The target is a C-type lysozyme inhibitor domain-containing protein from Rhodobacterales.

Target sequence: MRSKLLCFLAFAPVVGHAECLPPETQALSCTLPSGGHLELCWTPQNARLAFDKEPGVPAEVSVPLGNVTGLTAADWASSTLRGVGAGYEVYVSGQVAGMNLIRDGGGTSSYTCATGTVNGSLAELNEAALYAPASKEN

Starting minibinder: SGYYEFDVVLAYKEPDENGNIVRKREPIIFTIPKEVLKGLTNPPEIAKRVAKRIEEKYGVEVVHLKFKELN

Here is the predicted structure of the unmutated complex.
């Protein structure tokens, strides 16, 4: 009798939102003032950043973990995901956090977390990224 | 007077003994007098400015940088 697999057919993973999905680890999450979300998730293989670029307009970028650059100074830290045509700088300093979309041709779009909604830290992601391979070519 | 100490990891690509391009990482530590930054005191801007200068001067990628003040 092979009926114990039927439950998997009725259940999609909880992928209908920006939340980190197993086996991902959450680095940083917050609510944007417009009511949108910002969520940075990672595995040993990749980092995935989900955010609302406009109210109700979701965006997502995923990069190999080795394409994450970590910067740290005093109580400030950042994880920058190197995407195609832009860098996505997620930062935290005390209670302030957000993301800067820095386009290669110039121009920056900034997303600031609503006060009191910041959860997580960047330290573990930055440490993991330091030792990850950035590319599989030669 | 005062100094900053930078702890940085560089990445660059080199051929190995078989000619395959591999990515290498190199940790470096150095100090600079605060005056070199020409009055810049904002920590994120210091980190980004110094990382950019290293990448431009040496043709490498900075994949990690942290710094602290030395009294």
């Amino acid at each position: 009798m092979r009926s114990k697999l039927l439950c998997f057919l009725a259940f999609a993973p909880v992928v209908g939102h920006a939340e980190c999905l197993p086996p991902e680890t959450q680095a940083l999450s917050c609510t944007l003032p417009s009511g949108g979300h910002l969520e940075l998730c990672w595995t040993p293989q990749n980092a995935r950043l989900a955010f609302d670029k406009e109210p109700g307009v979701p965006a997502e970028v995923s990069v190999p973990l080795g394409n994450v650059t970590g910067l740290t100074a005093a109580d400030w830290a950042s994880s920058t995901l190197r995407g195609v045509g832009a860098g996505y700088e997620v930062y935290v300093s005390g209670q302030v956090a957000g993301m800067n979309l820095i386009r290669d041709g110039g121009g920056t779009s900034s997303y600031t977390c609503a006060t009191g909604t910041v959860n997580g830290s960047l330290a573990e992601l930055n440490e993991a990224a330091l030792y990850a391979p950035a590319s599989k070519e030669n | 007077s005062g100094y900053y100490e930078f702890d940085v990891v560089l990445a660059y690509k080199e051929p190995d003994e078989n000619g395959n391009i591999v990515r290498k990482r190199e940790p470096i530590i150095f100090t600079i007098p605060k005056e070199v930054l020409k009055g810049l005191t904002n920590p994120p801007e210091i980190a980004k400015r110094v990382a950019k200068r290293i990448e431009e001067k040496y043709g490498v990628e900075v994949v990690h940088l942290k710094f602290k003040e030395l009294n």

Every structure and binding outcome here is a computational prediction, and none comes from an experiment.

The first candidate changes the binder's K to R at position 24, and predicted binding is essentially unchanged. This position lies on the second strand, where neither positively charged side chain makes lasting contact with the target. The starting design remains the parent, the best design so far and the one on which substitutions are made.

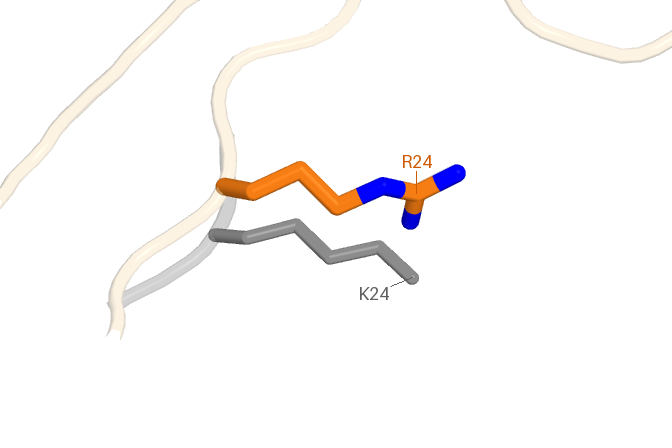
K to R at position 24, with the old side chain gray and the new one orange; target residues, blue in close-ups, are too distant to appear here. Here and below, any dashes link polar atoms that lie close in one sampled model; the discussion ignores those that don't recur across predictions.

With L to F at position 65, on the third strand, predicted affinity falls. The parent's L65 forms backbone hydrogen bonds with target G70 and T72 and rests against target L71. The candidate cannot be placed reliably on the target, so its contacts are unknown, but a rigid aromatic ring may be too bulky where the two backbones meet.

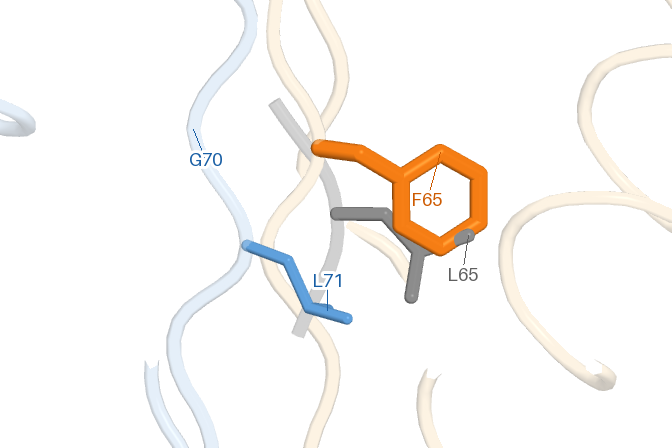
L to F at position 65, beside target G70 and L71.

Changing P to L at position 44, in the first helix, reduces predicted binding. Proline sits against target W76, whereas the leucine version has no dependable bound arrangement. Both side chains are nonpolar, so that property alone appears insufficient here.

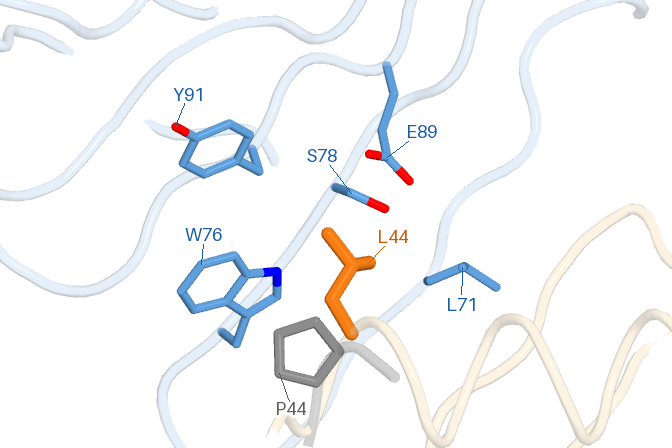
P to L at position 44, with target residues including L71, W76 and E89.

The next candidate pairs I to L at position 21 with R to I at position 25, and predicted affinity falls. On the parent's second strand, I21 leans on target N138, while R25 grazes target L130 and A132. The candidate's placement is uncertain, and the effects of the two substitutions cannot be separated.

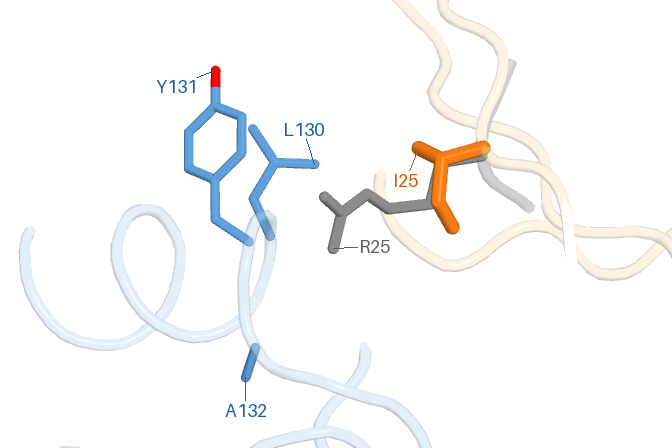
R to I at position 25, near target L130, Y131 and A132.

On the same strand, N to K at position 20 and I to E at position 21 together reduce predicted binding. N20 has no persistent partner on the target, and I21 meets target N138. Two new charges alter this surface considerably, but without a trustworthy model of the complex, the cause stays open.

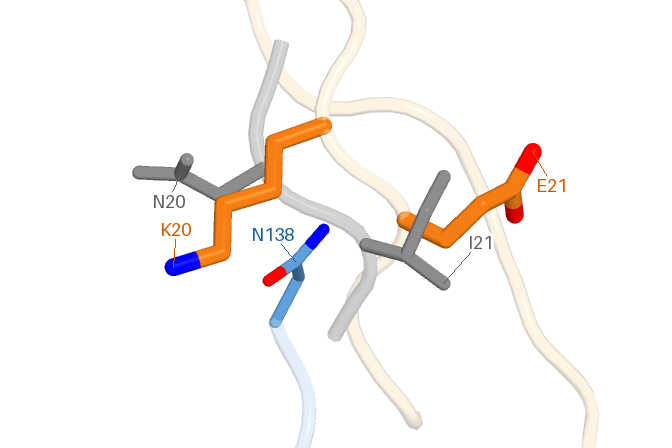
N to K at position 20 and I to E at position 21, overlaid on the parent's pose near target N138.

When K to R at position 24 is combined with F to M at position 67, predicted affinity rises. R24 still has no lasting target contact and made no difference alone, which points to the methionine on the third strand. Like phenylalanine, it keeps a backbone hydrogen bond with target T72 and lies against target A73.

The contact differences appear elsewhere: binder P43 now meets target A73 and A74, binder K48 reaches target W76, and binder R23 loses its hydrogen bond to the backbone of target G66. The flexible methionine may let the helix settle differently. This candidate becomes the parent, with both substitutions carried forward.

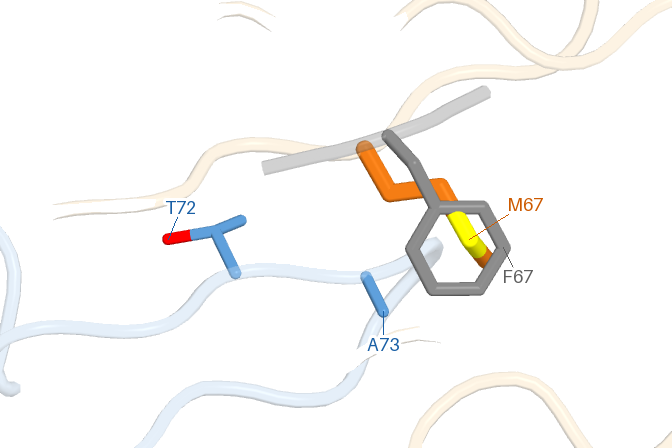
F to M at position 67, beside target T72 and A73.

Making V to A at position 9 together with R to V at position 25 reduces predicted binding. V9, on the first strand, nestles against target L130, which alanine scarcely reaches. In this parent, R25 donates a hydrogen bond to the backbone of target A132, while valine has no side-chain donor and only brushes target L130. Either shortening could account for the loss.

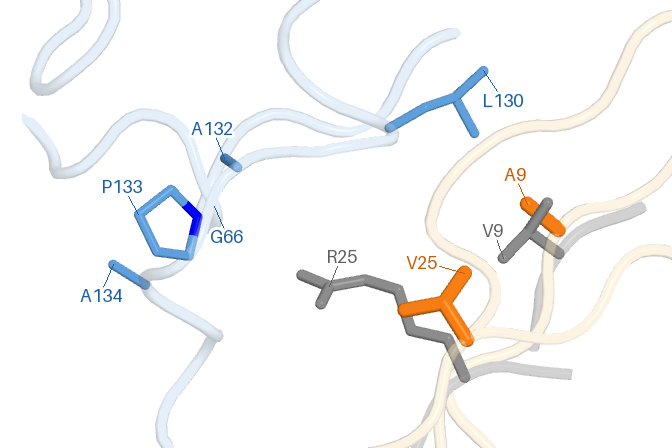
V to A at position 9 and R to V at position 25, with target residues including L130 and A132.

For I to L at position 21 plus R to D at position 25, predicted affinity falls. I21's faint contact with target N138 disappears, as does R25's hydrogen bond to target A132. Binder V63 also loses its backbone bond to target G70. Short, negative aspartate is a poor partner for a backbone carbonyl, which offers a plausible explanation, though the leucine may contribute.

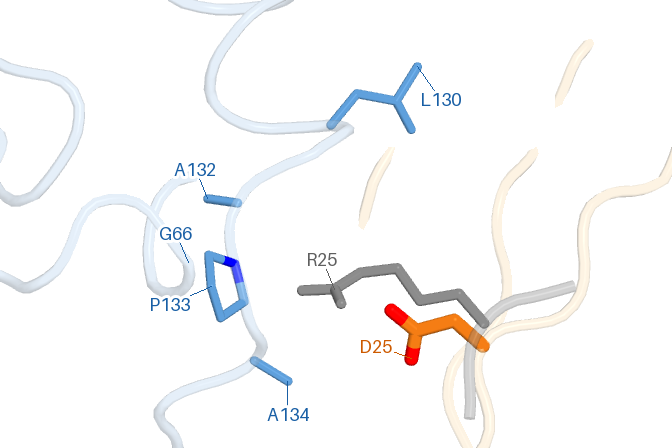
R to D at position 25, with target residues including G66, L130 and A132.

A candidate carrying K to M at position 13 and P to T at position 43 shows reduced predicted binding. Position 13, on the first strand, merely trades glancing contacts with target E137 and N138 for one with target K136. In the helix, proline fits against target A73 and A74, but threonine only skims A73. Binder L65 also loses its packing against target L71. The lost nonpolar contacts are a likely cause, although neither substitution is tested alone.

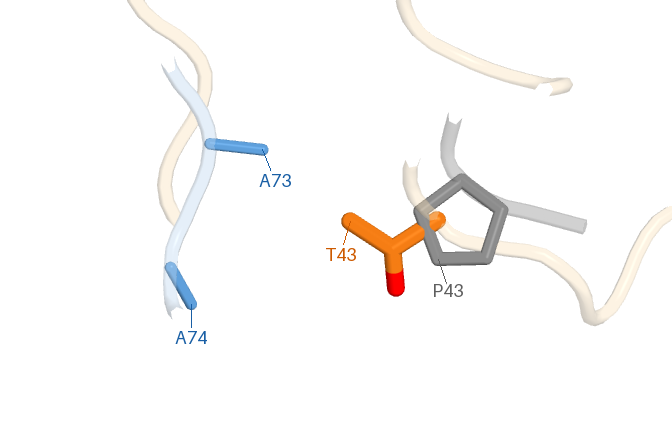
P to T at position 43, beside target A73 and A74.

Farther along the helix, A to L at position 47 improves predicted binding. The parent's alanine makes only marginal contact with target A73, whereas leucine reaches target L71 and T72. The larger hydrophobic side chain seems to fill available space, outweighing the lost contacts of binder P43 with target A74 and binder K48 with target W76. L47 is carried forward in the new parent.

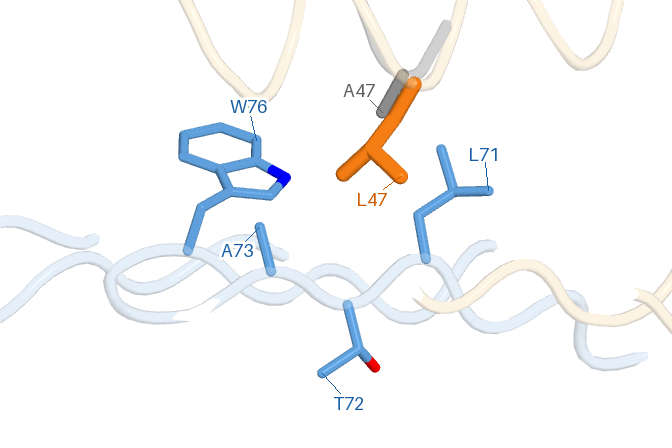
A to L at position 47, facing target L71, T72, A73 and W76.

With I to S at position 21 and L to I at position 47, predicted affinity falls sharply. In the parent, I21 only grazes target E137, while L47 sits against target L71 and T72. No reliable complex emerges for the candidate. Isoleucine branches closer to the backbone than leucine and may fit this helical site poorly, but an effect of the serine cannot be excluded.

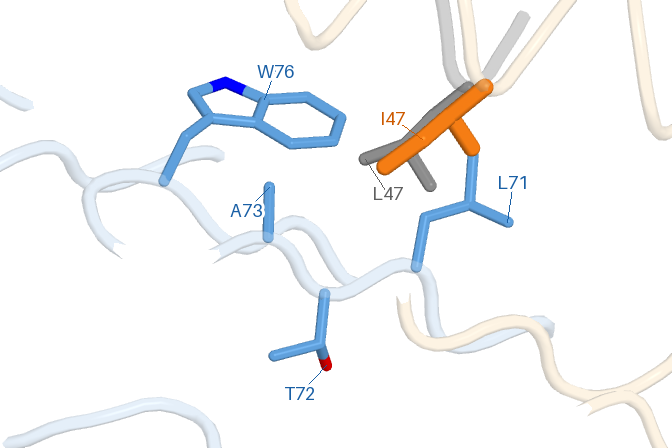
L to I at position 47, with target L71, T72, A73 and W76.

Substituting P to W at position 44 greatly reduces predicted binding. Compact proline lies against target W76, and with tryptophan the binder's placement becomes uncertain. A second large ring system may be hard to accommodate there.

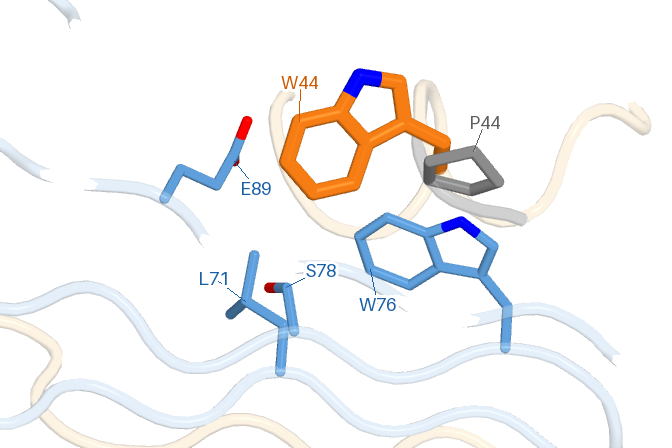
P to W at position 44, near target L71, W76, S78 and E89.

After K to N at position 48, also in the helix, predicted affinity falls steeply. Lysine forms a salt bridge with target E89, while the shorter, neutral asparagine hardly reaches target E89 or L71. Binder R25 also exchanges a hydrogen bond to the backbone of target A129 for packing against target L130. The result suggests that a long, positive side chain opposite the glutamate matters a great deal.

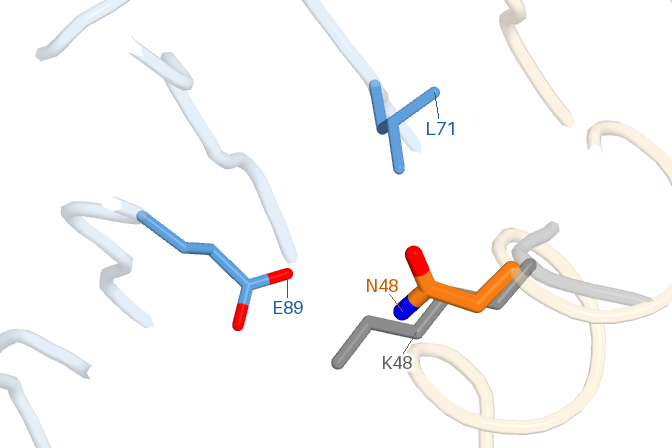
K to N at position 48, beside target L71 and E89.

Changing M to L at position 67 leaves predicted binding much reduced. Both residues make the backbone hydrogen bond with target T72 and rest on target A73, so the contacts do not explain the difference.

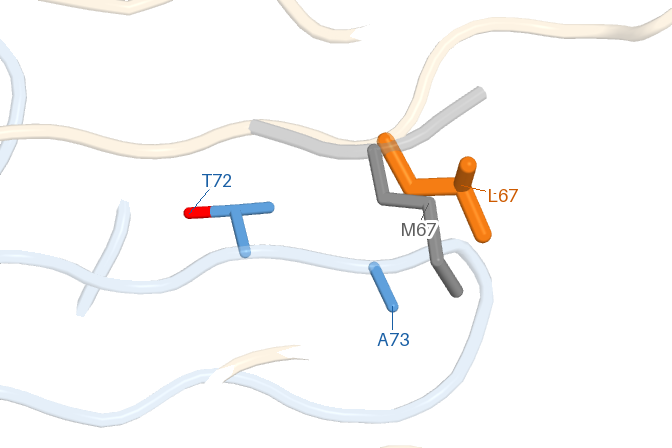
M to L at position 67, with target T72 and A73.

Back on the second strand, R to V at position 23 makes predicted affinity fall. In the current parent, R23 again donates a hydrogen bond to the backbone of target G66. Valine lies against target A134 instead, and this small nonpolar contact apparently does not make up for the polar one.

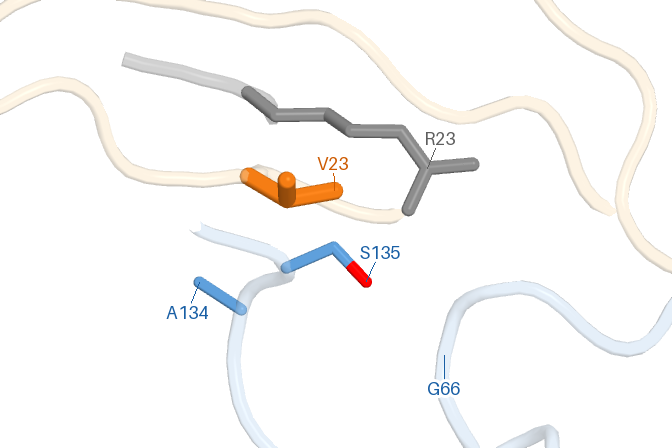
R to V at position 23, near target G66, A134 and S135.

Two helix substitutions, P to M at position 44 and A to K at position 51, together improve predicted binding. Methionine preserves the contact with target W76, and lysine reaches target L71 from a position where alanine had no regular partner. Elsewhere, binder P43 gains contact with target W76, binder H64 hydrogen-bonds to the backbone of target N126, and binder K66 forms a salt bridge with target E127.

Unbranched methionine may adapt where leucine and tryptophan could not, and lysine's long hydrocarbon stem can cover a nonpolar neighbor. Neither substitution is isolated, so the gain belongs to the pair. Both pass into the new parent.

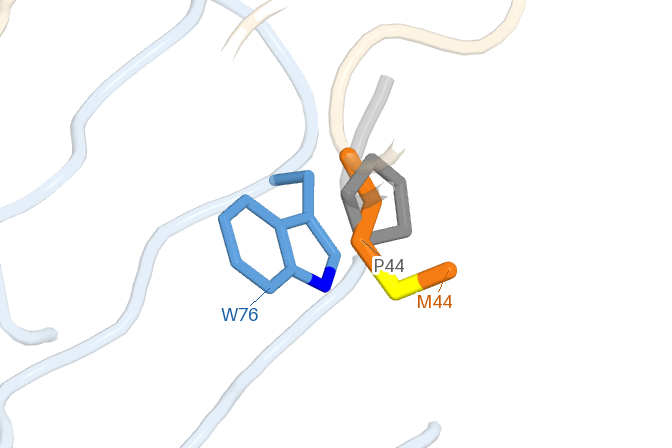
P to M at position 44, beside target W76.

With K to G at position 38 and H to Y at position 64, predicted binding stays about the same. Position 38 is in a loop and does not engage the target in either form. On the third strand, tyrosine keeps histidine's packing against target N126 and L130. It gives up the hydrogen bond to N126 but gains one, along with packing, at target E127. This looks like an even trade, and the parent is retained.

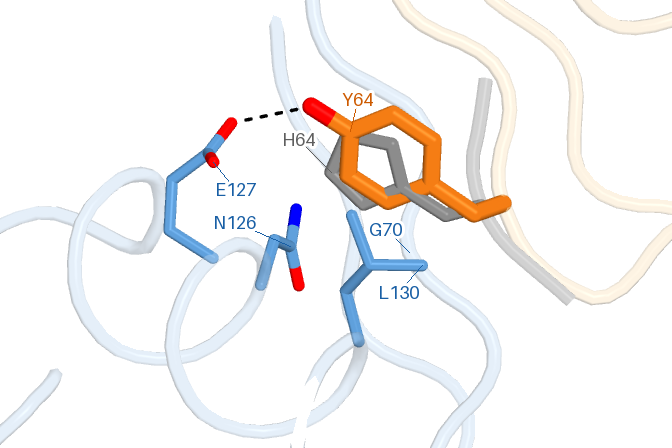
H to Y at position 64, among target G70, N126, E127 and L130.

The best design overall therefore carries K to R at position 24, P to M at position 44, A to L at position 47, A to K at position 51 and F to M at position 67. Its predicted binding is greatly improved over the start, and its interface is modelled with confidence.

Final sequence: SGYYEFDVVLAYKEPDENGNIVRRREPIIFTIPKEVLKGLTNPMEILKRVKKRIEEKYGVEVVHLKMKELN

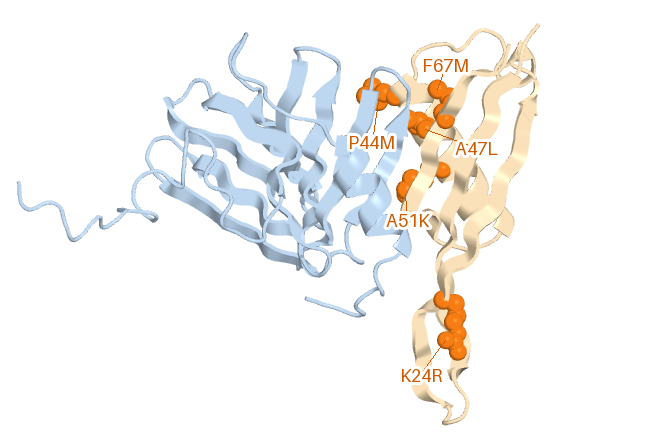
The whole final complex, with the target pale blue, the binder pale orange and the side chains that differ from the start as orange spheres.

For this target, the predictions favor a binder that pairs a strand with target G70 and T72, using the backbone of binder positions 63, 65 and 67. The side chains along that strand still matter. Leucine is preferred to phenylalanine at 65, and methionine to both phenylalanine and leucine at 67. Position 64 appears to accept histidine or tyrosine, both rings that can hydrogen-bond, and lysine at 66 complements target E127.

They also favor a helix that covers the nonpolar surface around target L71, A73 and W76. The best combination has proline at binder position 43, leucine at 47, and methionine at 44 together with lysine at 51. Lysine at 48 supplies the salt bridge to target E89. On the other strands, valine at binder position 9 covers target L130, and arginines at 23 and 25 offer long hydrogen-bond donors to the target's backbone, although only R25 makes such bonds in the final model.

The predictions argue against losing the charge and reach of lysine at 48, replacing the arginine at 23 or 25 with something shorter, or putting leucine or tryptophan at 44. Alanine at 9, threonine at 43, isoleucine at 47 and replacements for binder I21 also look unfavorable, though these, like the changes at 25, appear only in paired substitutions.